# Designing an antibody Fv against a HicB-like antitoxin

This site poses a mixed chemical problem: acidic side chains that are costly to bury without a partner sit beside exposed backbone and nonpolar patches. It belongs to a HicB-like antitoxin domain-containing protein. All structures here are computer models, and every effect on binding is predicted from them rather than measured.

Target: MPHYLIEIFWSDEDDGYIATVPDLPGCSAWGKTQTEAAREIEPAMTAWIDACRKSGDPIPNPSTQARQAA

Starting Fv: VH: EVQLVESGGGLVQPGGSLRLSCAASGFSFRHRFMNWVRQAPGKGLEWVSYISGSGSTIYYADSVKGRFTISRDNAKNSLYLQMNSLRAEDTAVYYCARERFAGGPPPIKNRFHYWGQGTLVTVSS VL: DIVMTQSPLSLPVTPGEPASISCRSSQSLPEFLGFYYVDWYLQKPGQSPQLLIYLASNRASGVPDRFSGSGSGTDFTLKISRVEAEDVGVYYCMQSSRKSTFGQGTRLEIK

Here is the predicted structure of the unmutated complex.
């Protein structure tokens, strides 16, 4: 599993916290609390990446990971 | 209330350029991924491009890759599509679109809950 | 890319009768936590598209109970239990398990 940035923010519209993964288009999750949203995004990322593996699509690299490590 | 308003469409000759804008309001724009979807006259819908909330991740349909550039200005709550080297097949109504997360698993993927009214681009000699 | 093929492309319906629209993908779609990333949209005459069904079977907020979605793998169906005049328009399926691709559309008309 690559090390992706996860963003969590409050959404008035959804009455809860939204977790998104900017480098995985459409990968998101919802929770009543920040901790719950963080827990829910993990299986979402796994499934998103598994869909790439099944289809043979390249798995996106984290956009900032290699540079931060340097 | 969520509003998306496209502008910048018009008539352009093949090989020309246009820049489309989408003004967003009623939500935290910087956190939402945004999409462009187009519809040629009398034809079906075609997804064009995706940009993440920060702008760090961008995807294009193969039909526009290398010619179109999606961008955003989160300070202005605005989404853009720069269209270069326009072709007749690019003639379409262009919509900006945003997802809506409705609670519970599984999480949202590119489901387009909110759409603008569209802006017409005509590429003709 | 995954091709979504709709049938029928034209669907004349008498008001009050049921309607069914099929959408078939060119390859088996991956399942995520028991769900398929297949949406249905309606575009009424002169309007922008609106989301009807997401995750193959979930109604979007404000969508009447007469609309339902089902399916798995390669085969997905939108059903309208009793067609009303306001249901006229073009229906699109879309998959988003990869780059989003739409079906070619089904025009529903009142006969």
């Amino acid at each position: 599993m690559p090390h992706y940035l996860i963003e969590i923010f409050w959404s008035d519209e959804d009455d809860g916290y939204i977790a998104t993964v900017p480098d995985l288009p459409g990968c998101s999750a919802w929770g009543k609390t920040q901790t719950e949203a963080a827990r829910e995004i993990e299986p979402a990322m796994t499934a998103w990446i598994d869909a790439c593996r099944k289809s043979g699509d390249p798995i996106p690299n984290p956009s900032t990971q290699a540079r931060q490590a340097a | 209330e969520v509003q998306l308003v496209e502008s910048g469409g018009g008539l352009v000759q093949p090989g020309g350029s246009l820049r489309l804008s989408c003004a967003a309001s009623g939500f935290s724009f910087r956190h939402r991924f945004m999409n462009w979807v187009r519809q040629a006259p009398g034809k079906g819908l075609e997804w064009v491009s995706y940009i993440s909330g920060s702008g760090s991740t961008i995807y294009y349909a193969d039909s526009v890759k290398g010619r179109f550039t999606i961008s955003r200005d989160n300070a202005k709550n605005s989404l853009y599509l720069q269209m270069n080297s326009l072709r007749a097949e690019d003639t379409a109504v262009y919509y900006c679109a945003r997802e809506r997360f409705a609670g519970g698993p599984p999480p949202i993927k590119n489901r387009f809950h909110y759409w603008g009214q569209g802006t017409l681009v005509t590429v003709s000699s | 890319d995954i091709v979504m093929t709709q049938s029928p492309l034209s669907l004349p319906v008498t008001p009050g009768e049921p309607a069914s629209i099929s959408c078939r993908s060119s390859q088996s779609l991956p399942e995520f936590l028991g769900f398929y990333y297949v949406d249905w949209y309606l575009q009424k005459p002169g309007q922008s598209p609106q989301l009807l069904i997401y995750l193959a079977s979930n109604r979007a907020s404000g969508v009447p109970d007469r609309f339902s979605g089902s399916g798995s793998g390669t085969d997905f169906t939108l059903k309208i239990s009793r067609v009303e005049a306001e249901d006229v328009g073009v229906y699109y399926c879309m998959q988003s398990s990869r780059k989003s691709t739409f079906g070619q559309g089904t025009r529903l008309e009142i006969k």

H: and L: mark the binder's heavy and light chains, each numbered sequentially; unprefixed residues belong to the target. Each trial modifies the parent, the best design so far.

## Trial 1. H:I108Q, L:F32L

Q: What follows from glutamine in CDR-H3 and leucine in CDR-L1?

A: The pair is predicted to destabilize the complex, and the parent stays. H:Ile108 only grazed Ser28, while L:Phe32 lay against helical Ala44 and Ala47. Leucine may cover these less well, but the variant cannot be placed reliably, so the cause is uncertain.

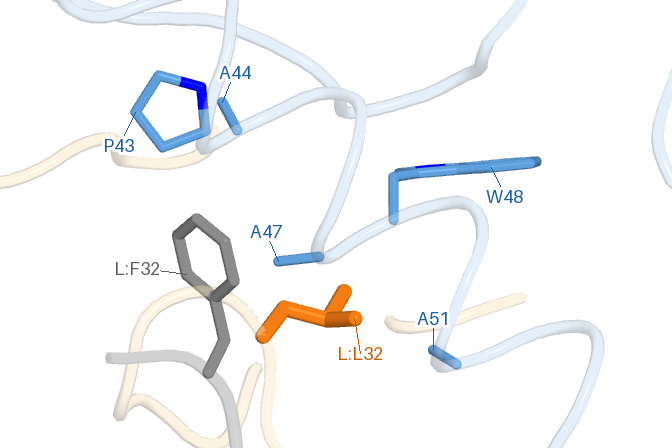
L:F32L beside Ala44 and Ala47, with old side chains gray, new ones orange and target residues blue. Each close-up shows one of several predicted models, with close polar atoms joined by dashes; the discussion ignores those that don't recur across predictions.

## Trial 2. H:Y50W, H:S54T, H:R98K

Q: How do three conservative heavy-chain replacements fare?

A: Predicted binding is weaker, so none is kept. H:Tyr50 rested on Pro25, H:Ser54 skimmed Glu7, and H:Arg98 formed a salt bridge with Glu13. Similar chemistry need not preserve fit, though no dependable pose emerges to show what changes.

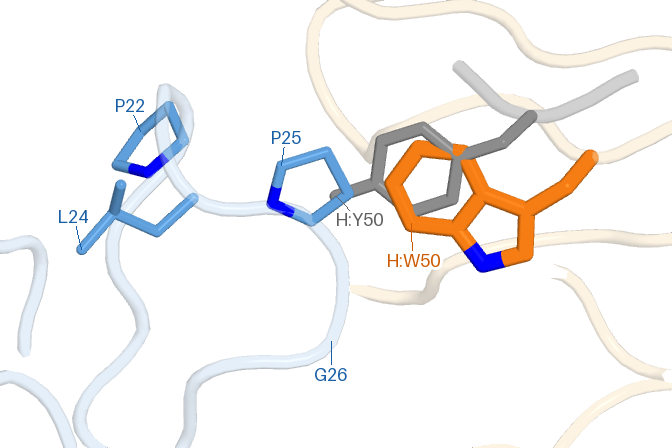
H:Y50W near Pro22, Pro25 and Gly26.

## Trial 3. H:S52G, H:R98S, H:F101S

Q: What happens when side chains in and around CDR-H2 and CDR-H3 shrink?

A: The result is a predicted loss, and the parent stands. H:Ser52 contacted Pro22, H:Arg98 paired with Glu13, and H:Phe101 met Ile18. Removing charge and nonpolar surface plausibly hurts, but the new binding geometry is too uncertain to tell.

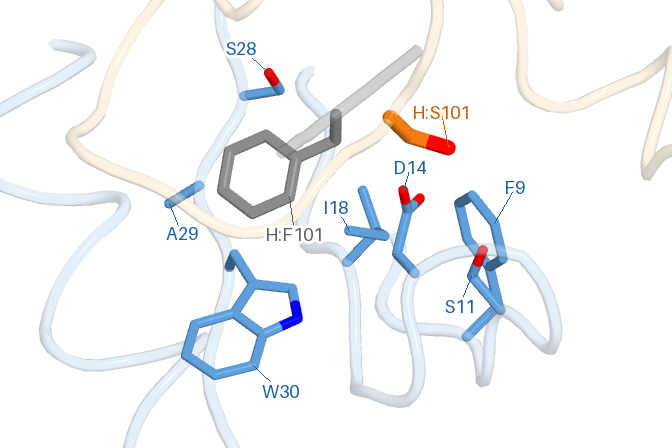
H:F101S near Phe9, Ile18 and Trp30.

## Trial 4. H:P107S, H:K109G

Q: How does CDR-H3 respond to serine and glycine?

A: Together they are predicted to stabilize the complex greatly, and both are carried forward. H:Pro107 lay against Ala29 and Ala44, and H:Lys109 against Gly26. Now H:Ser107 and H:Gly109 form backbone-to-backbone hydrogen bonds with Ser28 and Gly26, respectively. Between them, H:Ile108 settles onto Ala44, Ala47 and Trp48.

Proline lacks a backbone NH and restricts the chain, while glycine is flexible. The pair probably lets the loop align with the target's strand.

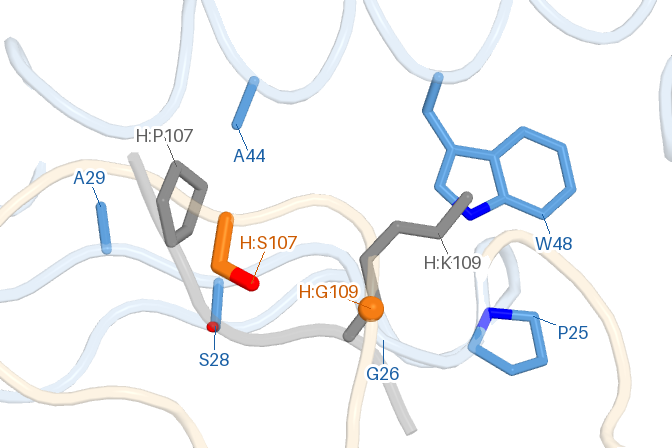
H:P107S and H:K109G near Gly26, Ser28 and Trp48.

## Trial 5. H:S54N, H:P105K, H:P106A

Q: What comes of asparagine in CDR-H2 and two proline replacements in CDR-H3?

A: This is a predicted gain, giving a new parent. H:Ser54 and H:Pro105 had no persistent partners. H:Asn54 now reaches Pro22, while H:Lys105 bonds backbone to backbone with Trp30, forms a salt bridge with Glu36 and lies along Glu40. H:Ala106 makes only light contacts where proline leaned on Glu40.

Additional strand pairing and a positive charge near acids may outweigh the loss of H:Gly109's bond to Gly26.

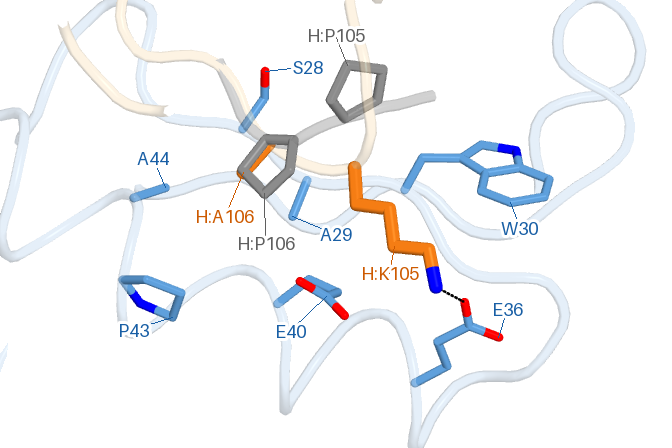
H:P105K and H:P106A near Trp30, Glu36 and Glu40.

## Trial 6. H:F33E, H:G53S

Q: What do glutamate in CDR-H1 and serine in CDR-H2 do?

A: Predicted binding is stronger, and both join the parent. H:Phe33 covered Thr20, Pro22, Pro25 and Gly26; glutamate instead hydrogen-bonds to the Gly26 backbone. H:Ser53 bonds to Glu7, where glycine had no lasting contact. Satisfying these polar groups may compensate for the lost ring, though neither replacement is tested alone.

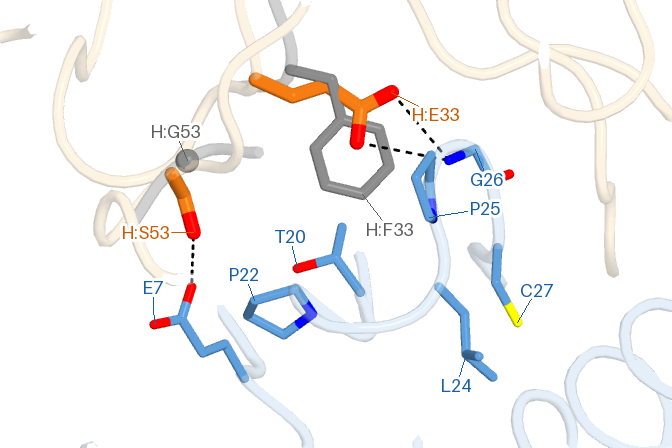
H:F33E and H:G53S near Glu7, Pro22 and Gly26.

## Trial 7. H:S53Y, H:R100S, H:G104N

Q: How do tyrosine in CDR-H2 and two neutral polar residues in CDR-H3 perform?

A: They are predicted to be very harmful and are discarded. H:Tyr53 keeps the Glu7 bond and adds contact with Pro22; position 104 stays unengaged. H:Arg100, however, bonded to the Glu13 backbone and formed a salt bridge with Asp14, and serine does neither. Leaving this acidic patch is the likeliest cost.

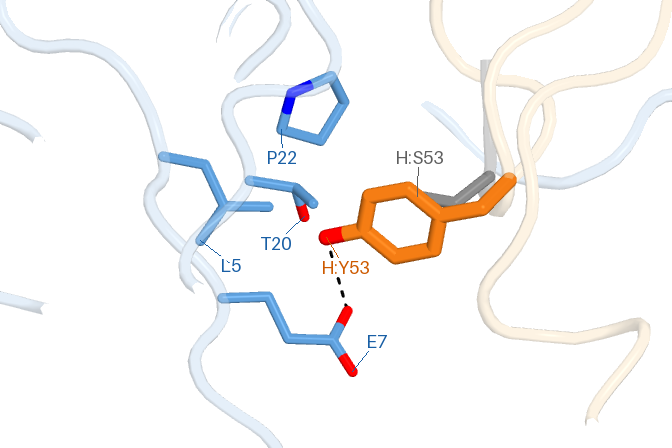
H:S53Y near Glu7 and Pro22.

## Trial 8. H:R100N, L:L33I

Q: What results from asparagine in CDR-H3 and isoleucine in CDR-L1?

A: A large predicted loss leaves the parent unchanged. H:Asn100, short and uncharged, only brushes Glu13 and Asp14, which arginine engaged. L:Leu33 lay across Pro43, Ala44 and Ala47, but isoleucine, branching nearer the backbone, loses those contacts. Either change could contribute.

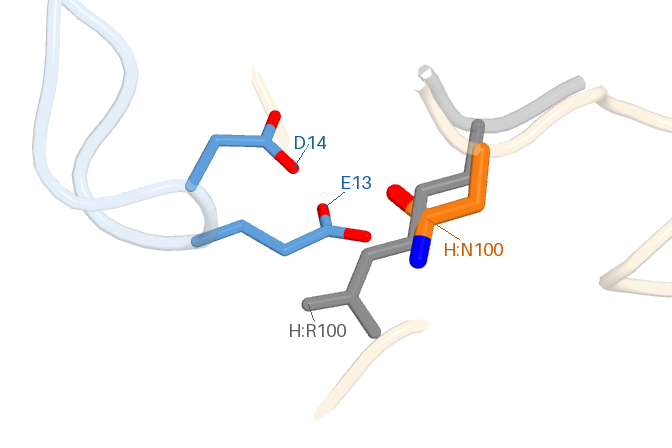
H:R100N beside Glu13 and Asp14.

## Trial 9. H:S107Y, H:I108Y, L:R98W

Q: What is the effect of three aromatic residues in CDR-H3 and CDR-L3?

A: They are predicted to destabilize the complex and are dropped. H:Tyr107 retains the Ser28 backbone bond, and H:Tyr108 trades Ala47 for Ala51 while keeping Trp48. L:Trp98 contacts Pro25 and Trp48 but gives up arginine's hydrogen bond to Ser55 and salt bridge with Asp57. Arginine may suit this spot because it offers both a nonpolar stem and a charged tip.

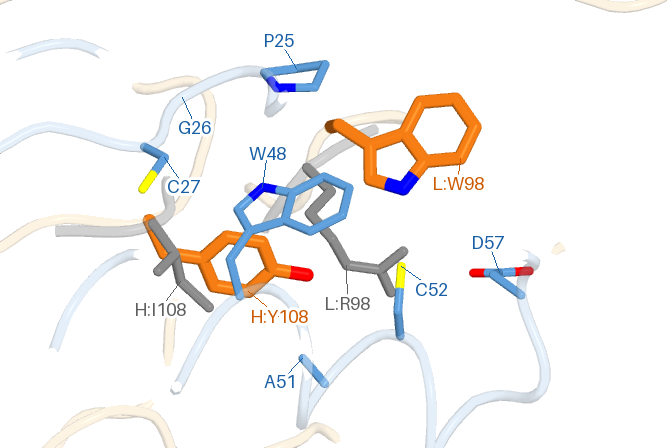
L:R98W and H:I108Y near Trp48, Ala51 and Asp57.

## Trial 10. H:R32I, H:F101L

Q: How do aliphatic residues fare in CDR-H1 and CDR-H3?

A: Predicted binding is much weaker, so the parent remains. H:Arg32 lay on Phe9, bonded to Ser11 and paired with Glu13; isoleucine retains only a glancing touch on Phe9. H:Phe101 spanned Ile18, Ser28, Ala29 and Trp30, whereas leucine meets Thr20 and makes a backbone hydrogen bond to Ser28. Lost polar bonds and reduced strand coverage probably both matter.

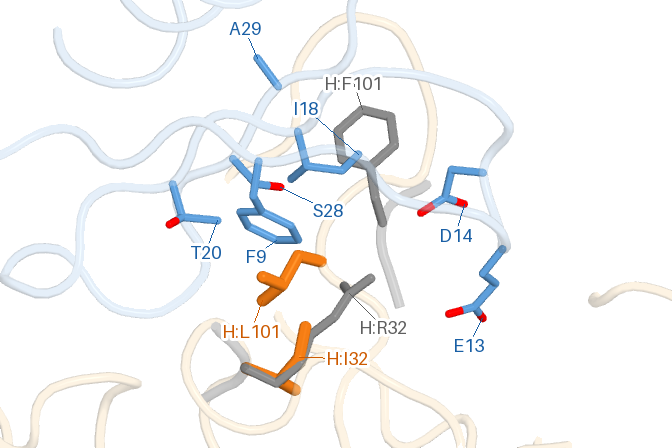
H:R32I and H:F101L near Phe9, Glu13 and Ile18.

## Trial 11. H:T57I, H:R100A, H:I108V

Q: What happens with isoleucine in CDR-H2, and alanine and valine in CDR-H3?

A: The set is predicted to be harmful and is not retained. H:Ile57 stays against Pro25 but lacks threonine's hydroxyl, losing hydrogen bonds to Asp23 and the Pro22 backbone. H:Ala100 abandons arginine's bonds to Glu13 and Asp14. H:Val108 keeps Trp48 and exchanges Ala47 for Ala44. The missing polar interactions seem the likelier cause.

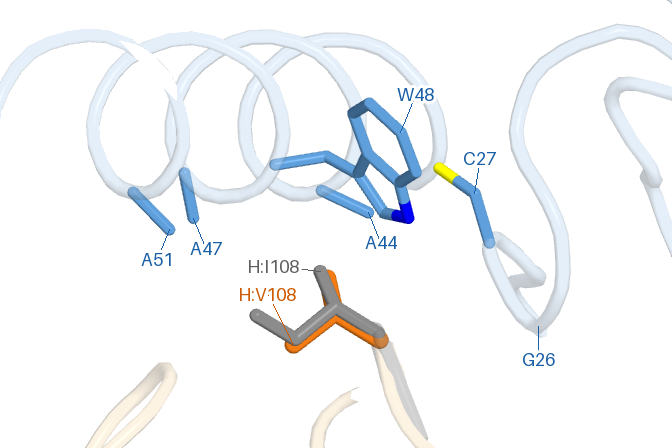
H:I108V near Ala44, Ala47 and Trp48.

## Trial 12. H:Y50S, H:S53T, L:S97Q

Q: What do polar replacements in CDR-H2 and CDR-L3 bring?

A: They are predicted to be harmless, with no clear gain, so the parent is kept. H:Ser50 loses tyrosine's contact with Pro25, H:Thr53 loses the Glu7 bond, and L:Gln97 skims Ala51 as serine did. Neighbors may compensate: H:Glu33 now touches Pro25, and H:Ser52 and H:Ser56 bond to the Pro22 backbone in place of H:Thr57.

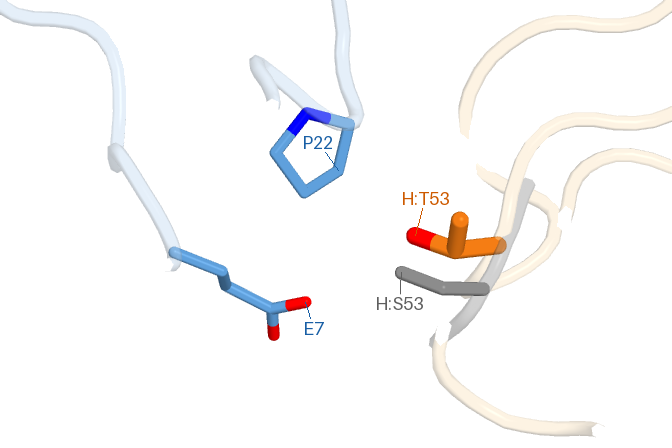
H:S53T beside Glu7 and Pro22.

## Trial 13. H:S52D, L:S97R

Q: How does adding an acid to CDR-H2 and a base to CDR-L3 turn out?

A: Predicted binding weakens, and neither is adopted. H:Asp52 preserves serine's contact with Pro22 but puts negative charge close to Asp23, probably causing repulsion. L:Arg97 contacts Ala51 more fully than serine did, while neighboring L:Arg98 loses Ala51 and Cys52.

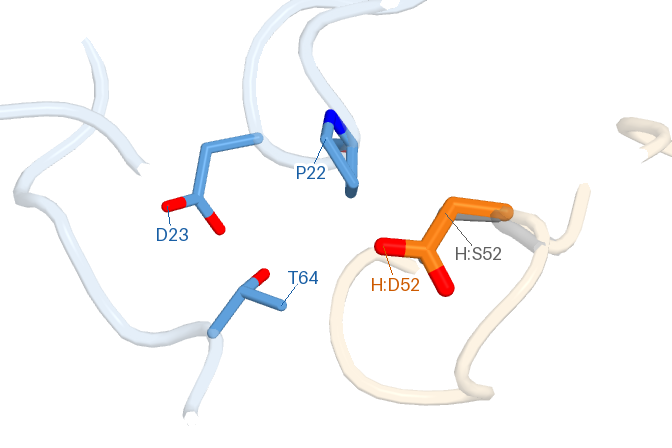
H:S52D near Pro22 and Asp23.

## Trial 14. H:K105Y, L:P30M, L:R98S

Q: What follows from neutral replacements in CDR-H3, CDR-L1 and CDR-L3?

A: They are predicted to destabilize the complex severely; the parent holds. H:Tyr105 loses lysine's Trp30 backbone bond and Glu40 contact. L:Met30 meets Ala51 where proline met Lys54. L:Ser98 keeps none of arginine's contacts with Trp48, Ala51, Cys52, Ser55 and Asp57. The grip on both strand and helix probably suffers.

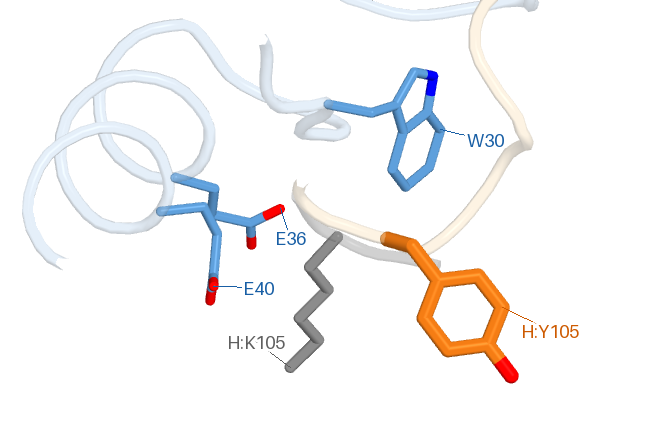
H:K105Y near Trp30, Glu36 and Glu40.

## Trial 15. H:S53A, H:S107D, H:G109D

Q: How do alanine in CDR-H2 and two aspartates in CDR-H3 fare?

A: The predicted loss is large, and all three are set aside. H:Ala53 cannot keep serine's Glu7 bond. H:Asp107 loses the Ser28 backbone bond and just grazes Trp30, while H:Asp109 lacks even glycine's light touch on Gly26. The binder shifts, and H:Arg32 leaves Phe9 and Ser11. Extra negative charge may disfavor the loop's earlier placement on this acidic target.

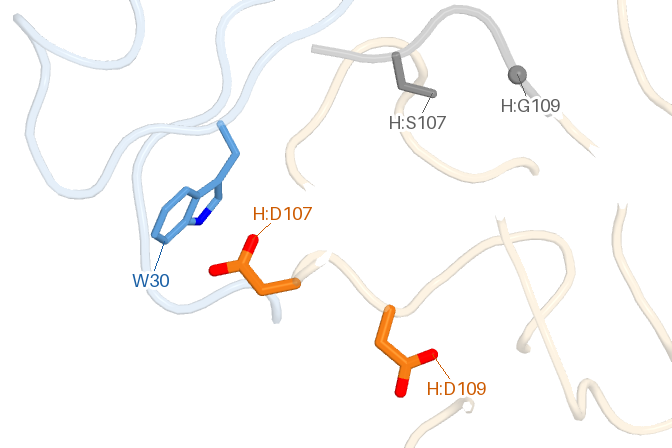
H:S107D and H:G109D near Trp30, with the parent overlaid on the new pose.

## Trial 16. H:S107N, H:Y114M

Q: What do asparagine within CDR-H3 and methionine at its base do?

A: Predicted binding is far weaker, so the parent is retained. H:Asn107 loses the Ser28 backbone bond, and H:Met114 loses tyrosine's hydrogen bond and contact with Glu13. H:Arg32 again leaves Phe9 and Ser11. Size alone seems not to explain the lost backbone bond, since the larger tyrosine preserved it in trial 9.

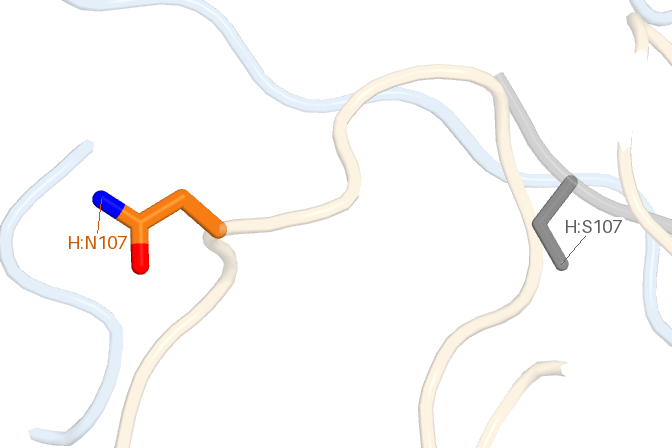
H:S107N, with the parent overlaid on the new pose and no target residue close enough to draw.

## What this target wants from a binder

The best design comes from trial 6 and carries H:F33E, H:G53S, H:S54N, H:P105K, H:P106A, H:P107S and H:K109G. Its interface is modelled with confidence, and its predicted binding is much stronger than the starting Fv's.

Final Fv: VH: EVQLVESGGGLVQPGGSLRLSCAASGFSFRHREMNWVRQAPGKGLEWVSYISSNGSTIYYADSVKGRFTISRDNAKNSLYLQMNSLRAEDTAVYYCARERFAGGKASIGNRFHYWGQGTLVTVSS VL: DIVMTQSPLSLPVTPGEPASISCRSSQSLPEFLGFYYVDWYLQKPGQSPQLLIYLASNRASGVPDRFSGSGSGTDFTLKISRVEAEDVGVYYCMQSSRKSTFGQGTRLEIK

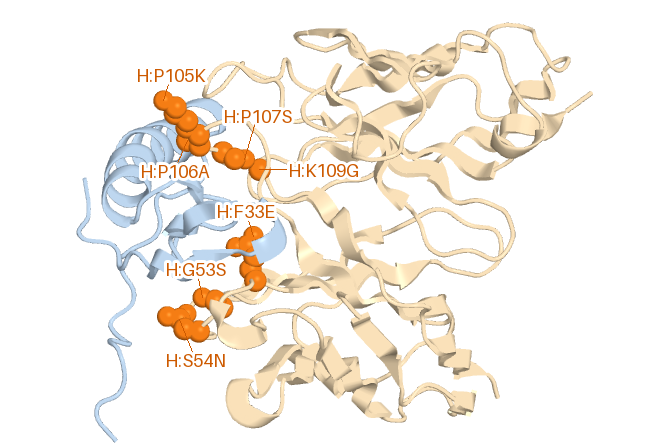
The final complex, with the target pale blue, the binder pale orange and side chains that differ from the start as orange spheres.

Because replacements came in groups, preferences at single positions are inferences. The predictions favor a CDR-H3 whose backbone pairs with Ser28 and Trp30, as the Lys-Ala-Ser-Ile-Gly stretch at H:105–109 does. They also favor long, positive side chains at the acids: H:Arg32, H:Arg98 and H:Arg100 around Glu13 and Asp14, supported by the hydroxyl of H:Tyr114, and L:Arg98 at Asp57.

Nonpolar coverage comes from H:Phe101 on the strands and from H:Ile108, L:Phe32 and L:Leu33 on the helix around Ala47. Near Pro22–Gly26, hydrogen-bonding groups such as H:Glu33 and H:Thr57 are favored, while H:50, H:53 and L:97 tolerate some change.

The predictions argue against removing the interface arginines, restoring the prolines of H:105–107, placing an acid beside Asp23, or putting aspartate or asparagine at H:107.